The target is acyl-coenzyme A thioesterase 13 from Polysphondylium violaceum.

Target sequence: MEKQTQEELNKIKEKLDGLLEKWIGFNQYDANLLSKIKLVKWEKGSVVYSMNVDPELCNMFGTLHGGAQATLVDVLGSMAIFSLDPTPNTIVPSVSVEISVNYASSAPRDSTVYIHSNCYKQGKNLVFTETTIKNDKDEVVCKGSHTKFVLKSKM

Starting minibinder: SLALSPAQLKELKYLIDSMLENAGNGYEAFVLYLDTGEVEVFTADPPAEDADLYSDEEIEAENEILARFLNRRFPGARVSIRRKPQ

The two are predicted to dock like this:
């Protein structure tokens, strides 16, 4: 029982790390941001990543840029969905229906943030995720949601 | 009349087909009214083994979200989603 649970967690980690590496390798607009996050905690439908707030991620006031926070809500909501199935190299096509971000406080440059993402409902067509970013004082920096529409795998 | 390009129509069909496939093995269809630009999507109930997973209220709420999304993404169409006709 405990061995099987640990084996599933190991498969989830391998899947998420492999998907992140592949995602970074596409070298698109989010690659630099994604290269800075590290997986801290993982299970089916729930993931936590950490990230240092490097200066290049900051706005003109020296705090984590709102656009970077929105990108984390987008991507890590998807990672929470991918963690639902530990099977390697499997993803289900989907499109974003809604991404929303509510900014509550700030994360200063050179601090660490923790991004908690989980899937809280799997509907017939829609999968619903939420993300909370916390600073190193455990204050909520933002809360976001990302609702995805599940597509058929063939096009 | 329907104000969608061929590429937009292909994408709309793919999204509708995905929704119908997610509904399971029931009868599913969509009807396009070329003169008005209306699109009606008819979805099946979930398979019996999944009947306890989704209440009628949840299915209807999801269909409203999807219809709203499709109408925003394809402003040249007027999409409605209904469960199988009586």
């Amino acid at each position: 029982m405990e061995k099987q649970t640990q084996e599933e967690l190991n498969k989830i980690k391998e899947k998420l790390d492999g998907l992140l590496e592949k995602w970074i390798g596409f070298n698109q607009y989010d690659a630099n941001l994604l290269s800075k996050i590290k997986l801290v905690k993982w299970e089916k439908g729930s993931v936590v990543y950490s990230m240092n707030v490097d200066p290049e991620l900051c706005n003109m006031f020296g705090t984590l840029h709102g656009g970077a926070q929105a990108t984390l809500v987008d991507v890590l909501g998807s990672m929470a969905i991918f963690s639902l199935d530990p099977t390697p190299n499997t993803i289900v096509p989907s499109v974003s229906v809604e991404i929303s971000v509510n900014y509550a406080s700030s994360a200063p440059r050179d601090s660490t943030v923790y991004i908690h993402s989980n899937c809280y409902k799997q509907g017939k067509n829609l999968v619903f995720t939420e993300t909370t970013i916390k600073n190193d004082k455990d204050e909520v920096v933002c809360k976001g949601s990302h609702t995805k529409f599940v597509l058929k795998s063939k096009m | 009349s329907l104000a969608l390009s061929p590429a937009q129509l292909k994408e709309l069909k793919y999204l509708i087909d995905s929704m119908l496939e997610n509904a399971g093995n029931g009868y599913e269809a969509f009807v396009l009214y070329l003169d008005t630009g209306e699109v009606e999507v008819f979805t099946a109930d979930p398979p019996a083994e999944d009947a306890d997973l989704y209440s009628d209220e949840e299915i209807e709420a999801e269909n409203e979200i999807l219809a709203r999304f499709l109408n925003r993404r394809f402003p040249g169409a007027r999409v409605s989603i209904r469960r199988k006709p009586q």

The structures are computed, and every effect on binding is a prediction from a modelled interface, not a measurement.

The first candidate, L15Y, ranks higher than the starting design and becomes the running best. Like the leucine before it, Tyr15 in the binder's first helix lies against the target's Phe149 and Leu151, and the larger ring may cover this greasy patch more fully. The binder's Glu62 also picks up a contact with the target's Gly123.

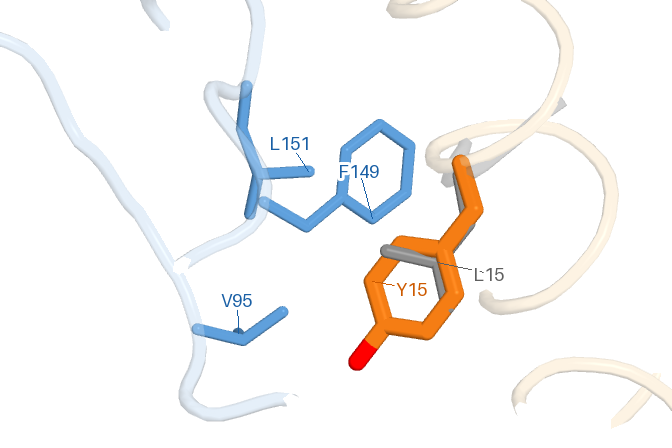
L15Y beside target Val95, Phe149 and Leu151, with the old side chain gray, the new one orange and target residues blue. Here and below, any dashes link polar atoms that lie close in one sampled model; the text counts only contacts that most of the models share.

E58R is predicted to destabilize the complex, so we set it aside. Glu58, in the binder's second helix, forms a salt bridge with the target's Lys121. Arginine puts two positive charges close together, probably turning attraction into repulsion.

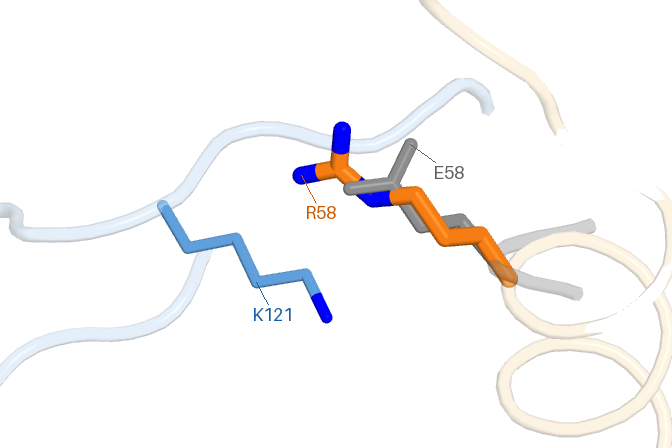
E58R beside target Lys121.

With Y14H we see a large predicted loss. The binder's Tyr14 rests against the target's Leu151, Lys152 and Lys154 and hydrogen bonds to the Lys152 backbone. Histidine keeps none of these contacts reliably, perhaps because it is too short and polar. Tyrosine stays.

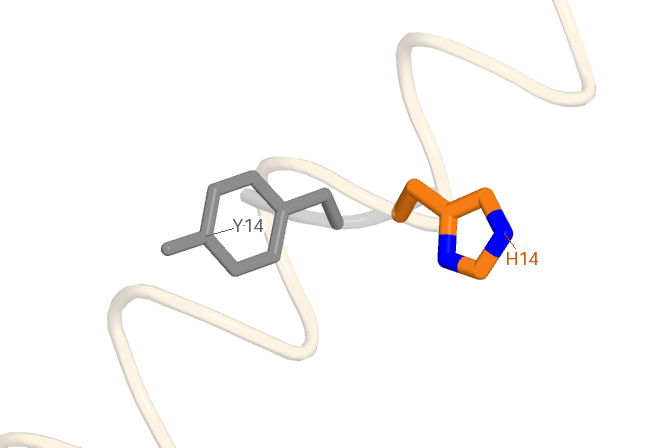
Y14H, with the old binder superimposed on the new pose.

E62Q ranks far lower, and the binder can no longer be placed with confidence. Its Glu62 nestles against the target from Gly123 to Leu126, hydrogen bonding to the backbone of Lys124 and Asn125. Glutamine has nearly the same shape but no charge, which suggests that this loop needs a carboxylate to accept its backbone NH groups. We keep the glutamate.

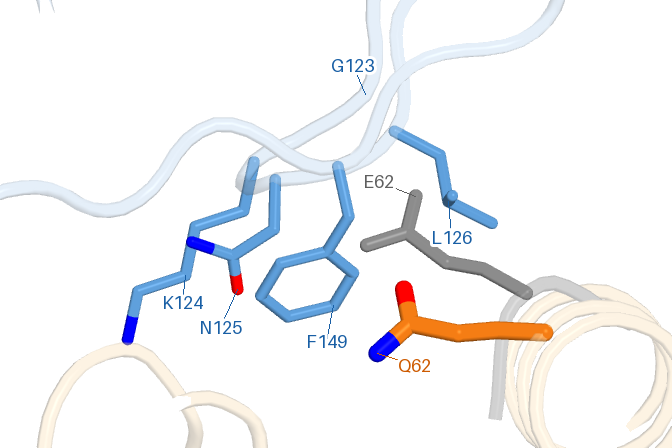
E62Q among target Gly123, Lys124, Asn125, Leu126 and Phe149.

Next, Y14H+E21K+N22P+L66Y is predicted to diminish binding sharply and is dropped. Its pose is uncertain, so we reason from the old contacts. Besides giving up Tyr14, it puts a positive charge near the target's Lys152, trades hydrogen bonds with Asn125 and Val150 for a helix-breaking proline, and adds bulk beside Leu126 and Phe149. Y14H is costly even alone, so we cannot judge the other three.

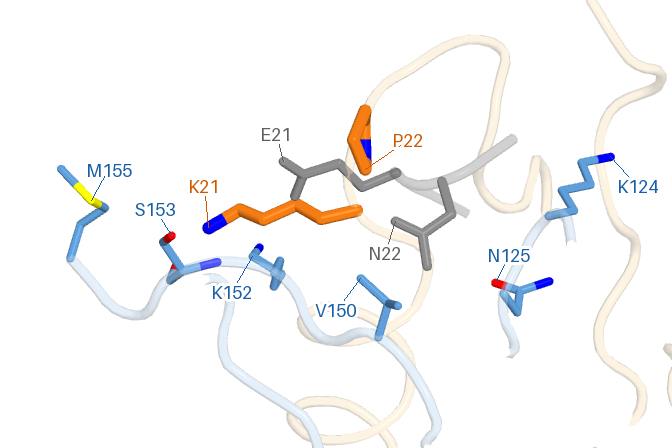
N22P and E21K superimposed on the earlier pose, near target Lys124, Asn125, Val150 and Lys152.

M19A+N22Q+V39E+L70F brings a predicted gain and takes over as the running best. The binder's Ala19 retains methionine's contact with the target's Phe149, and its backbone now hydrogen bonds to Asn125. Gln22 gives up asparagine's hydrogen bonds to Asn125 and Val150, settling against Lys124 and Asn125 and bonding to Lys124 through its own backbone. Phe70 reaches Phe149, which leucine did not reliably do, while strand position 39 stays off the interface. A closer fit around the target loop is plausible, but no single substitution can take the credit.

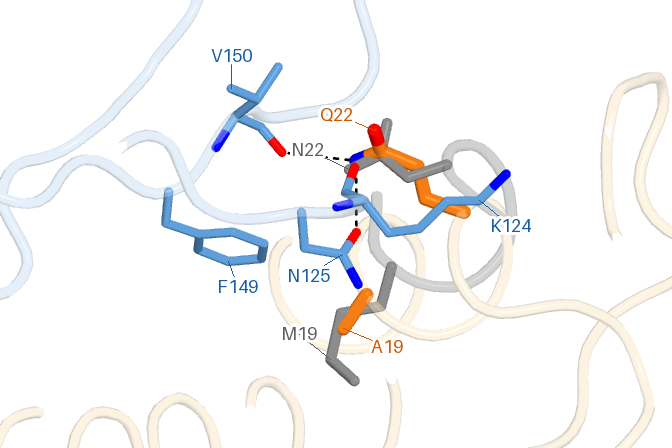
N22Q and M19A near target Lys124, Asn125, Phe149 and Val150.

A19V ranks about the same, and we stay with alanine. Valine still touches the target's Phe149 but lacks the backbone hydrogen bond to Asn125, so that bond appears dispensable.

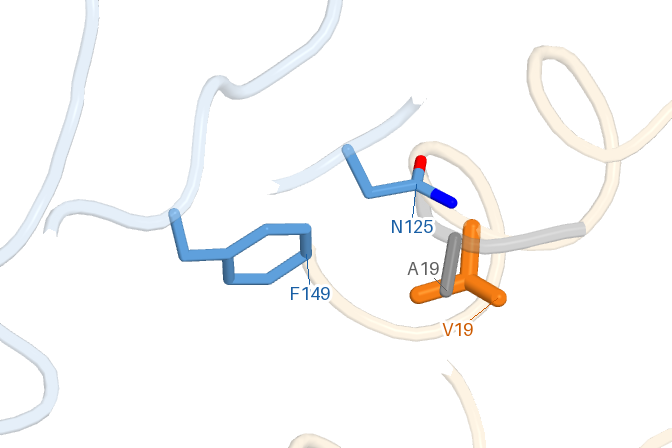
A19V beside target Asn125 and Phe149.

For E62D+F69M+F70Y+R72E, the predicted loss is large, and the running best stands. The binding pose becomes unreliable. Aspartate keeps the charge at binder position 62 but may fall short of the target loop. The other substitutions remove a ring from the target's Val95 and Val97, add a hydroxyl near Phe149, and replace an arginine that bonds to the Val97 backbone. Any of them could contribute.

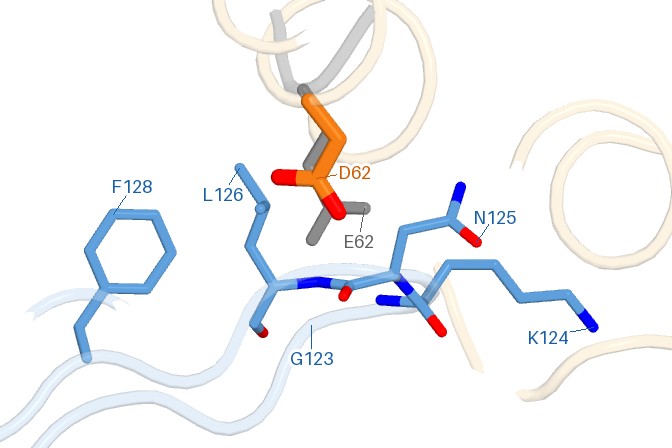
E62D superimposed on the earlier pose, near target Gly123 through Leu126 and Phe128.

S18D+Y54F+I65Y+R72Y ranks lower and is not kept. The binder's Asp18 adds hydrogen bonds to the target's Asn125 and Ser153, and Tyr65 trades contact with Phe128 for Val97 and a hydrogen bond to Glu98. Phe54, in a binder loop, still lies against Gly123 and Lys124. But Tyr72 loses arginine's bond to Val97, and the binder's Tyr14 lets go of Lys152. The new bonds apparently do not make up for the lost ones.

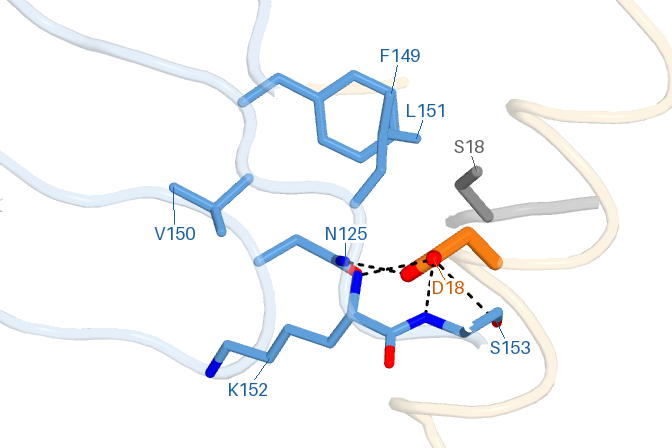
S18D near target Asn125 and Phe149 through Ser153.

A23L is predicted to stabilize the complex, making it the running best. Alanine at this spot in the first helix only grazes the target's Lys124, and leucine only grazes Lys124 and Asn125. Elsewhere, the binder's Tyr54 gains a hydrogen bond to the backbone of the target's Gln122. The direct contacts explain little, and the benefit may be indirect.

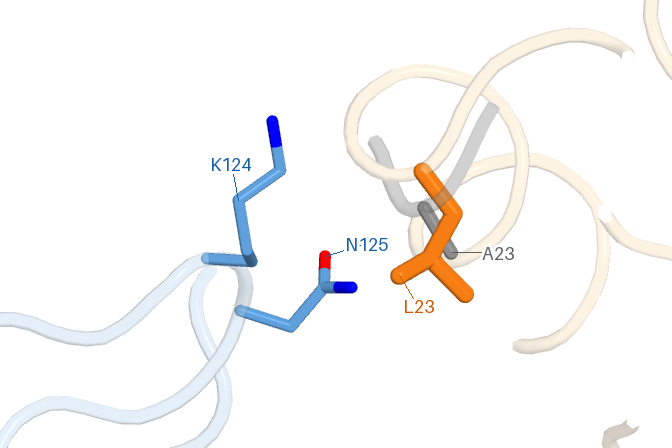
A23L beside target Lys124 and Asn125.

D17E+E58M+I59F+R72P is predicted to destabilize the complex severely, and we discard it. No convincing pose emerges. The substitutions lengthen an acid beside the target's Lys152, remove the salt bridge to Lys121, and enlarge a side chain against Lys124. Proline also eliminates the arginine bond to Val97 and may distort the second helix. We cannot separate these effects.

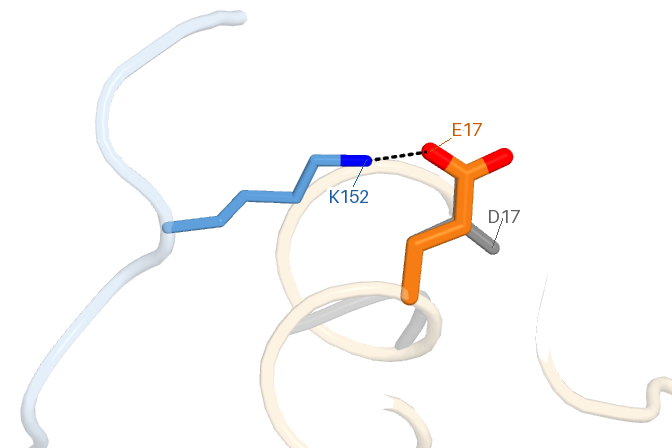
D17E beside target Lys152.

S18N+L23W+E62S+L66F ranks far below the running best, which stays in place. Again the model cannot dock the binder confidently. Three side chains grow, near the target's Leu151, Lys124 and Leu126 respectively, while serine removes the carboxylate from binder position 62. Given E62Q, that removal is a likely contributor, though crowding may matter too.

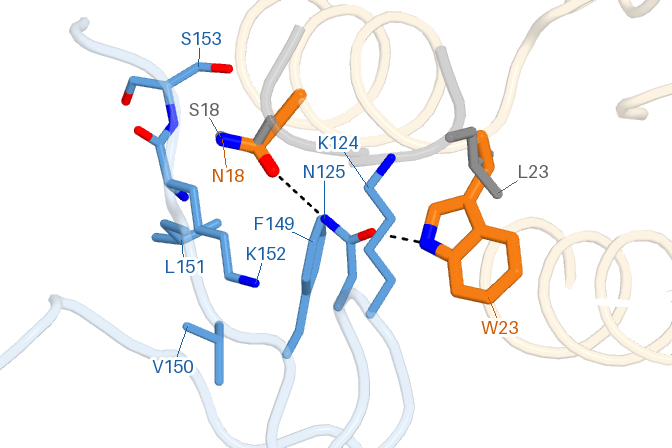
S18N and L23W superimposed on the earlier pose, near target Lys124, Asn125 and Phe149 through Ser153.

K10E leaves the ranking essentially unchanged and is not adopted. Neither residue at this position in the first helix keeps hold of the target, which probably explains why reversing the charge matters so little.

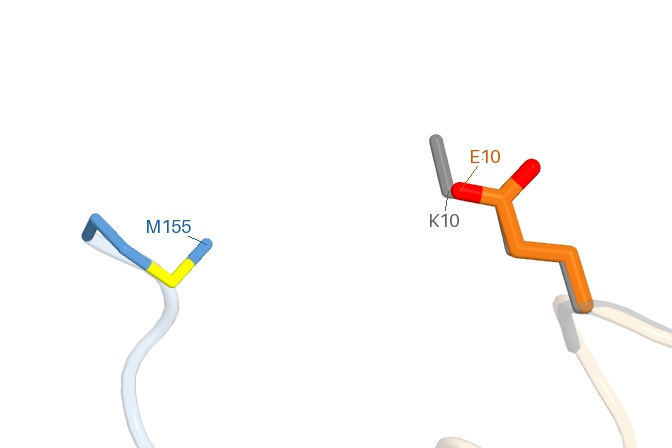
K10E with target Met155.

S18W is predicted to diminish binding greatly, so serine remains. The binder's Ser18 tucks against the target's Phe149 and Leu151 and hydrogen bonds to the Lys152 backbone. Tryptophan touches Leu151, Lys152 and Ser153 but loses that bond and the Phe149 contact. The binder's Tyr14 also comes away from Leu151 and Lys152, as though the bulky ring were displacing its neighbor one helical turn away.

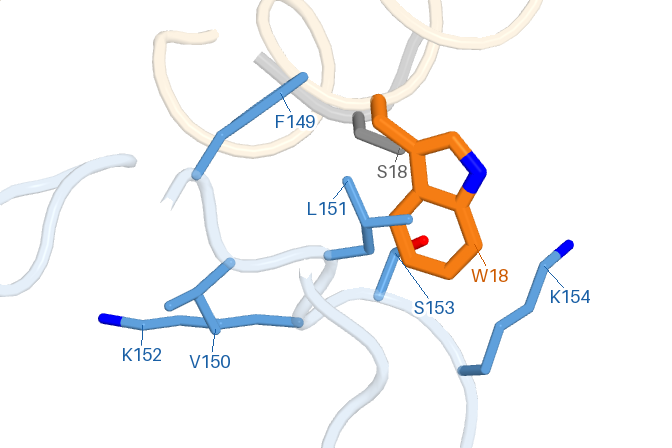
S18W near target Phe149 through Lys154.

E58G gives a predicted loss and is passed over. Glycine cannot form the salt bridge and hardly reaches the target's Lys121, and the binder's Gln22 and Tyr54 lose their hydrogen bonds to Lys124 and Gln122. Glycine may also loosen the helix, but since arginine ranks lower here too, the missing acid is the simplest shared explanation.

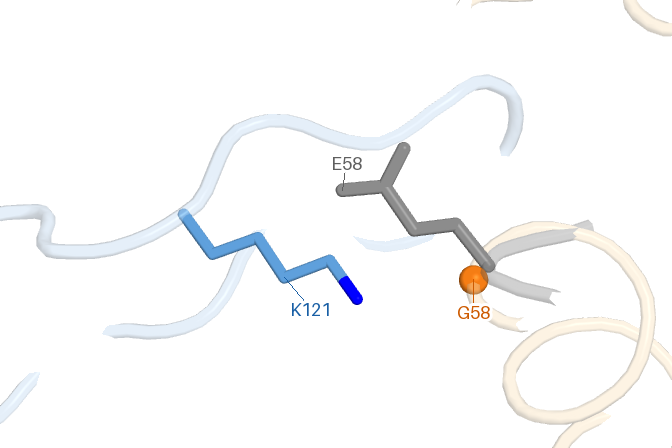
E58G beside target Lys121.

D52P+E58R+E62K+I65L ranks much lower and goes no further. With no trustworthy pose, the likeliest cause is that two binder acids turn positive opposite the target's Lys121 and Lys124 region. Binder position 52 has no lasting target contact to lose, and any effect of reshaping Ile65 against the target's Leu126 and Phe128 is obscured.

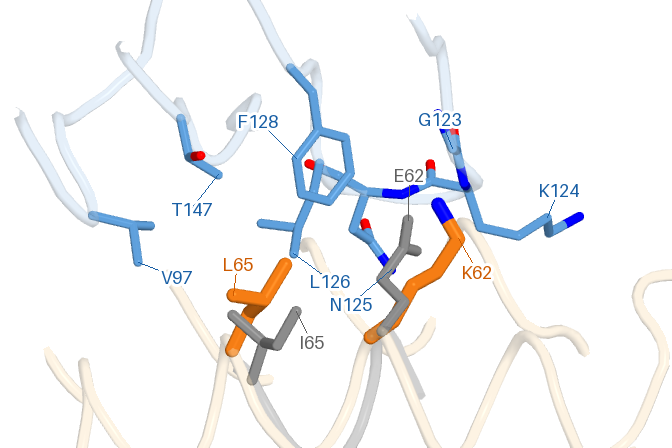
E62K and I65L superimposed on the earlier pose, near target Val97, Gly123 through Leu126, and Phe128.

L66I is predicted to leave binding about where it is, so we retain leucine. Both side chains reach from the second helix to the target's Asn125, Leu126 and Phe149, suggesting that either branched hydrophobic shape suits this site.

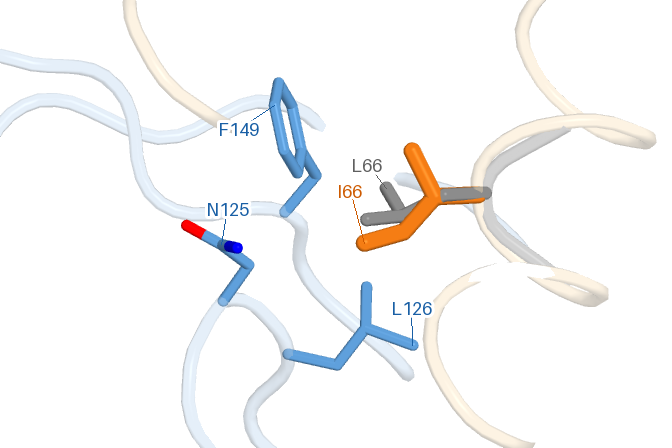
L66I beside target Asn125, Leu126 and Phe149.

The best design overall carries L15Y+M19A+N22Q+A23L+V39E+L70F. It ranks far higher than the start, and its interface is predicted with confidence.

Final sequence: SLALSPAQLKELKYYIDSALEQLGNGYEAFVLYLDTGEEEVFTADPPAEDADLYSDEEIEAENEILARFFNRRFPGARVSIRRKPQ

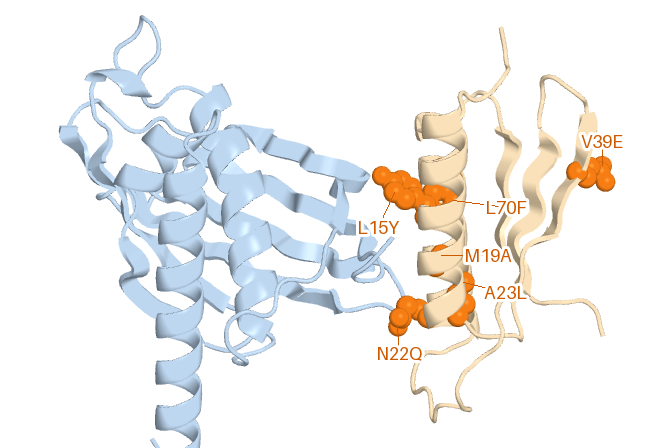
The final complex, with the target pale blue, the binder pale orange and side chains that differ from the start shown as orange spheres.

So what does this target want? The predictions favor two binder glutamates: Glu62 against the backbone of the target's Lys124 and Asn125, and Glu58 paired with its Lys121. They also favor Tyr14 and a small Ser18, both hydrogen bonding to the target's Lys152 backbone.

Between these polar anchors, the favored models cover the target's Val95, Val97, Leu126, Phe128, Phe149 and Leu151 with hydrophobic side chains: Tyr15, Ile65, leucine or isoleucine at 66, Phe69 and Phe70. Alanine or valine serves at binder position 19, and leucine is preferred to alanine at 23. Gln22, Tyr54 and Arg72 add polar contacts, although they, like Ile65, Phe69 and Phe70, are never tested alone.

The predictions argue against removing or reversing the charge at binder positions 58 and 62, shortening Tyr14 to histidine, or putting a bulky ring at 18.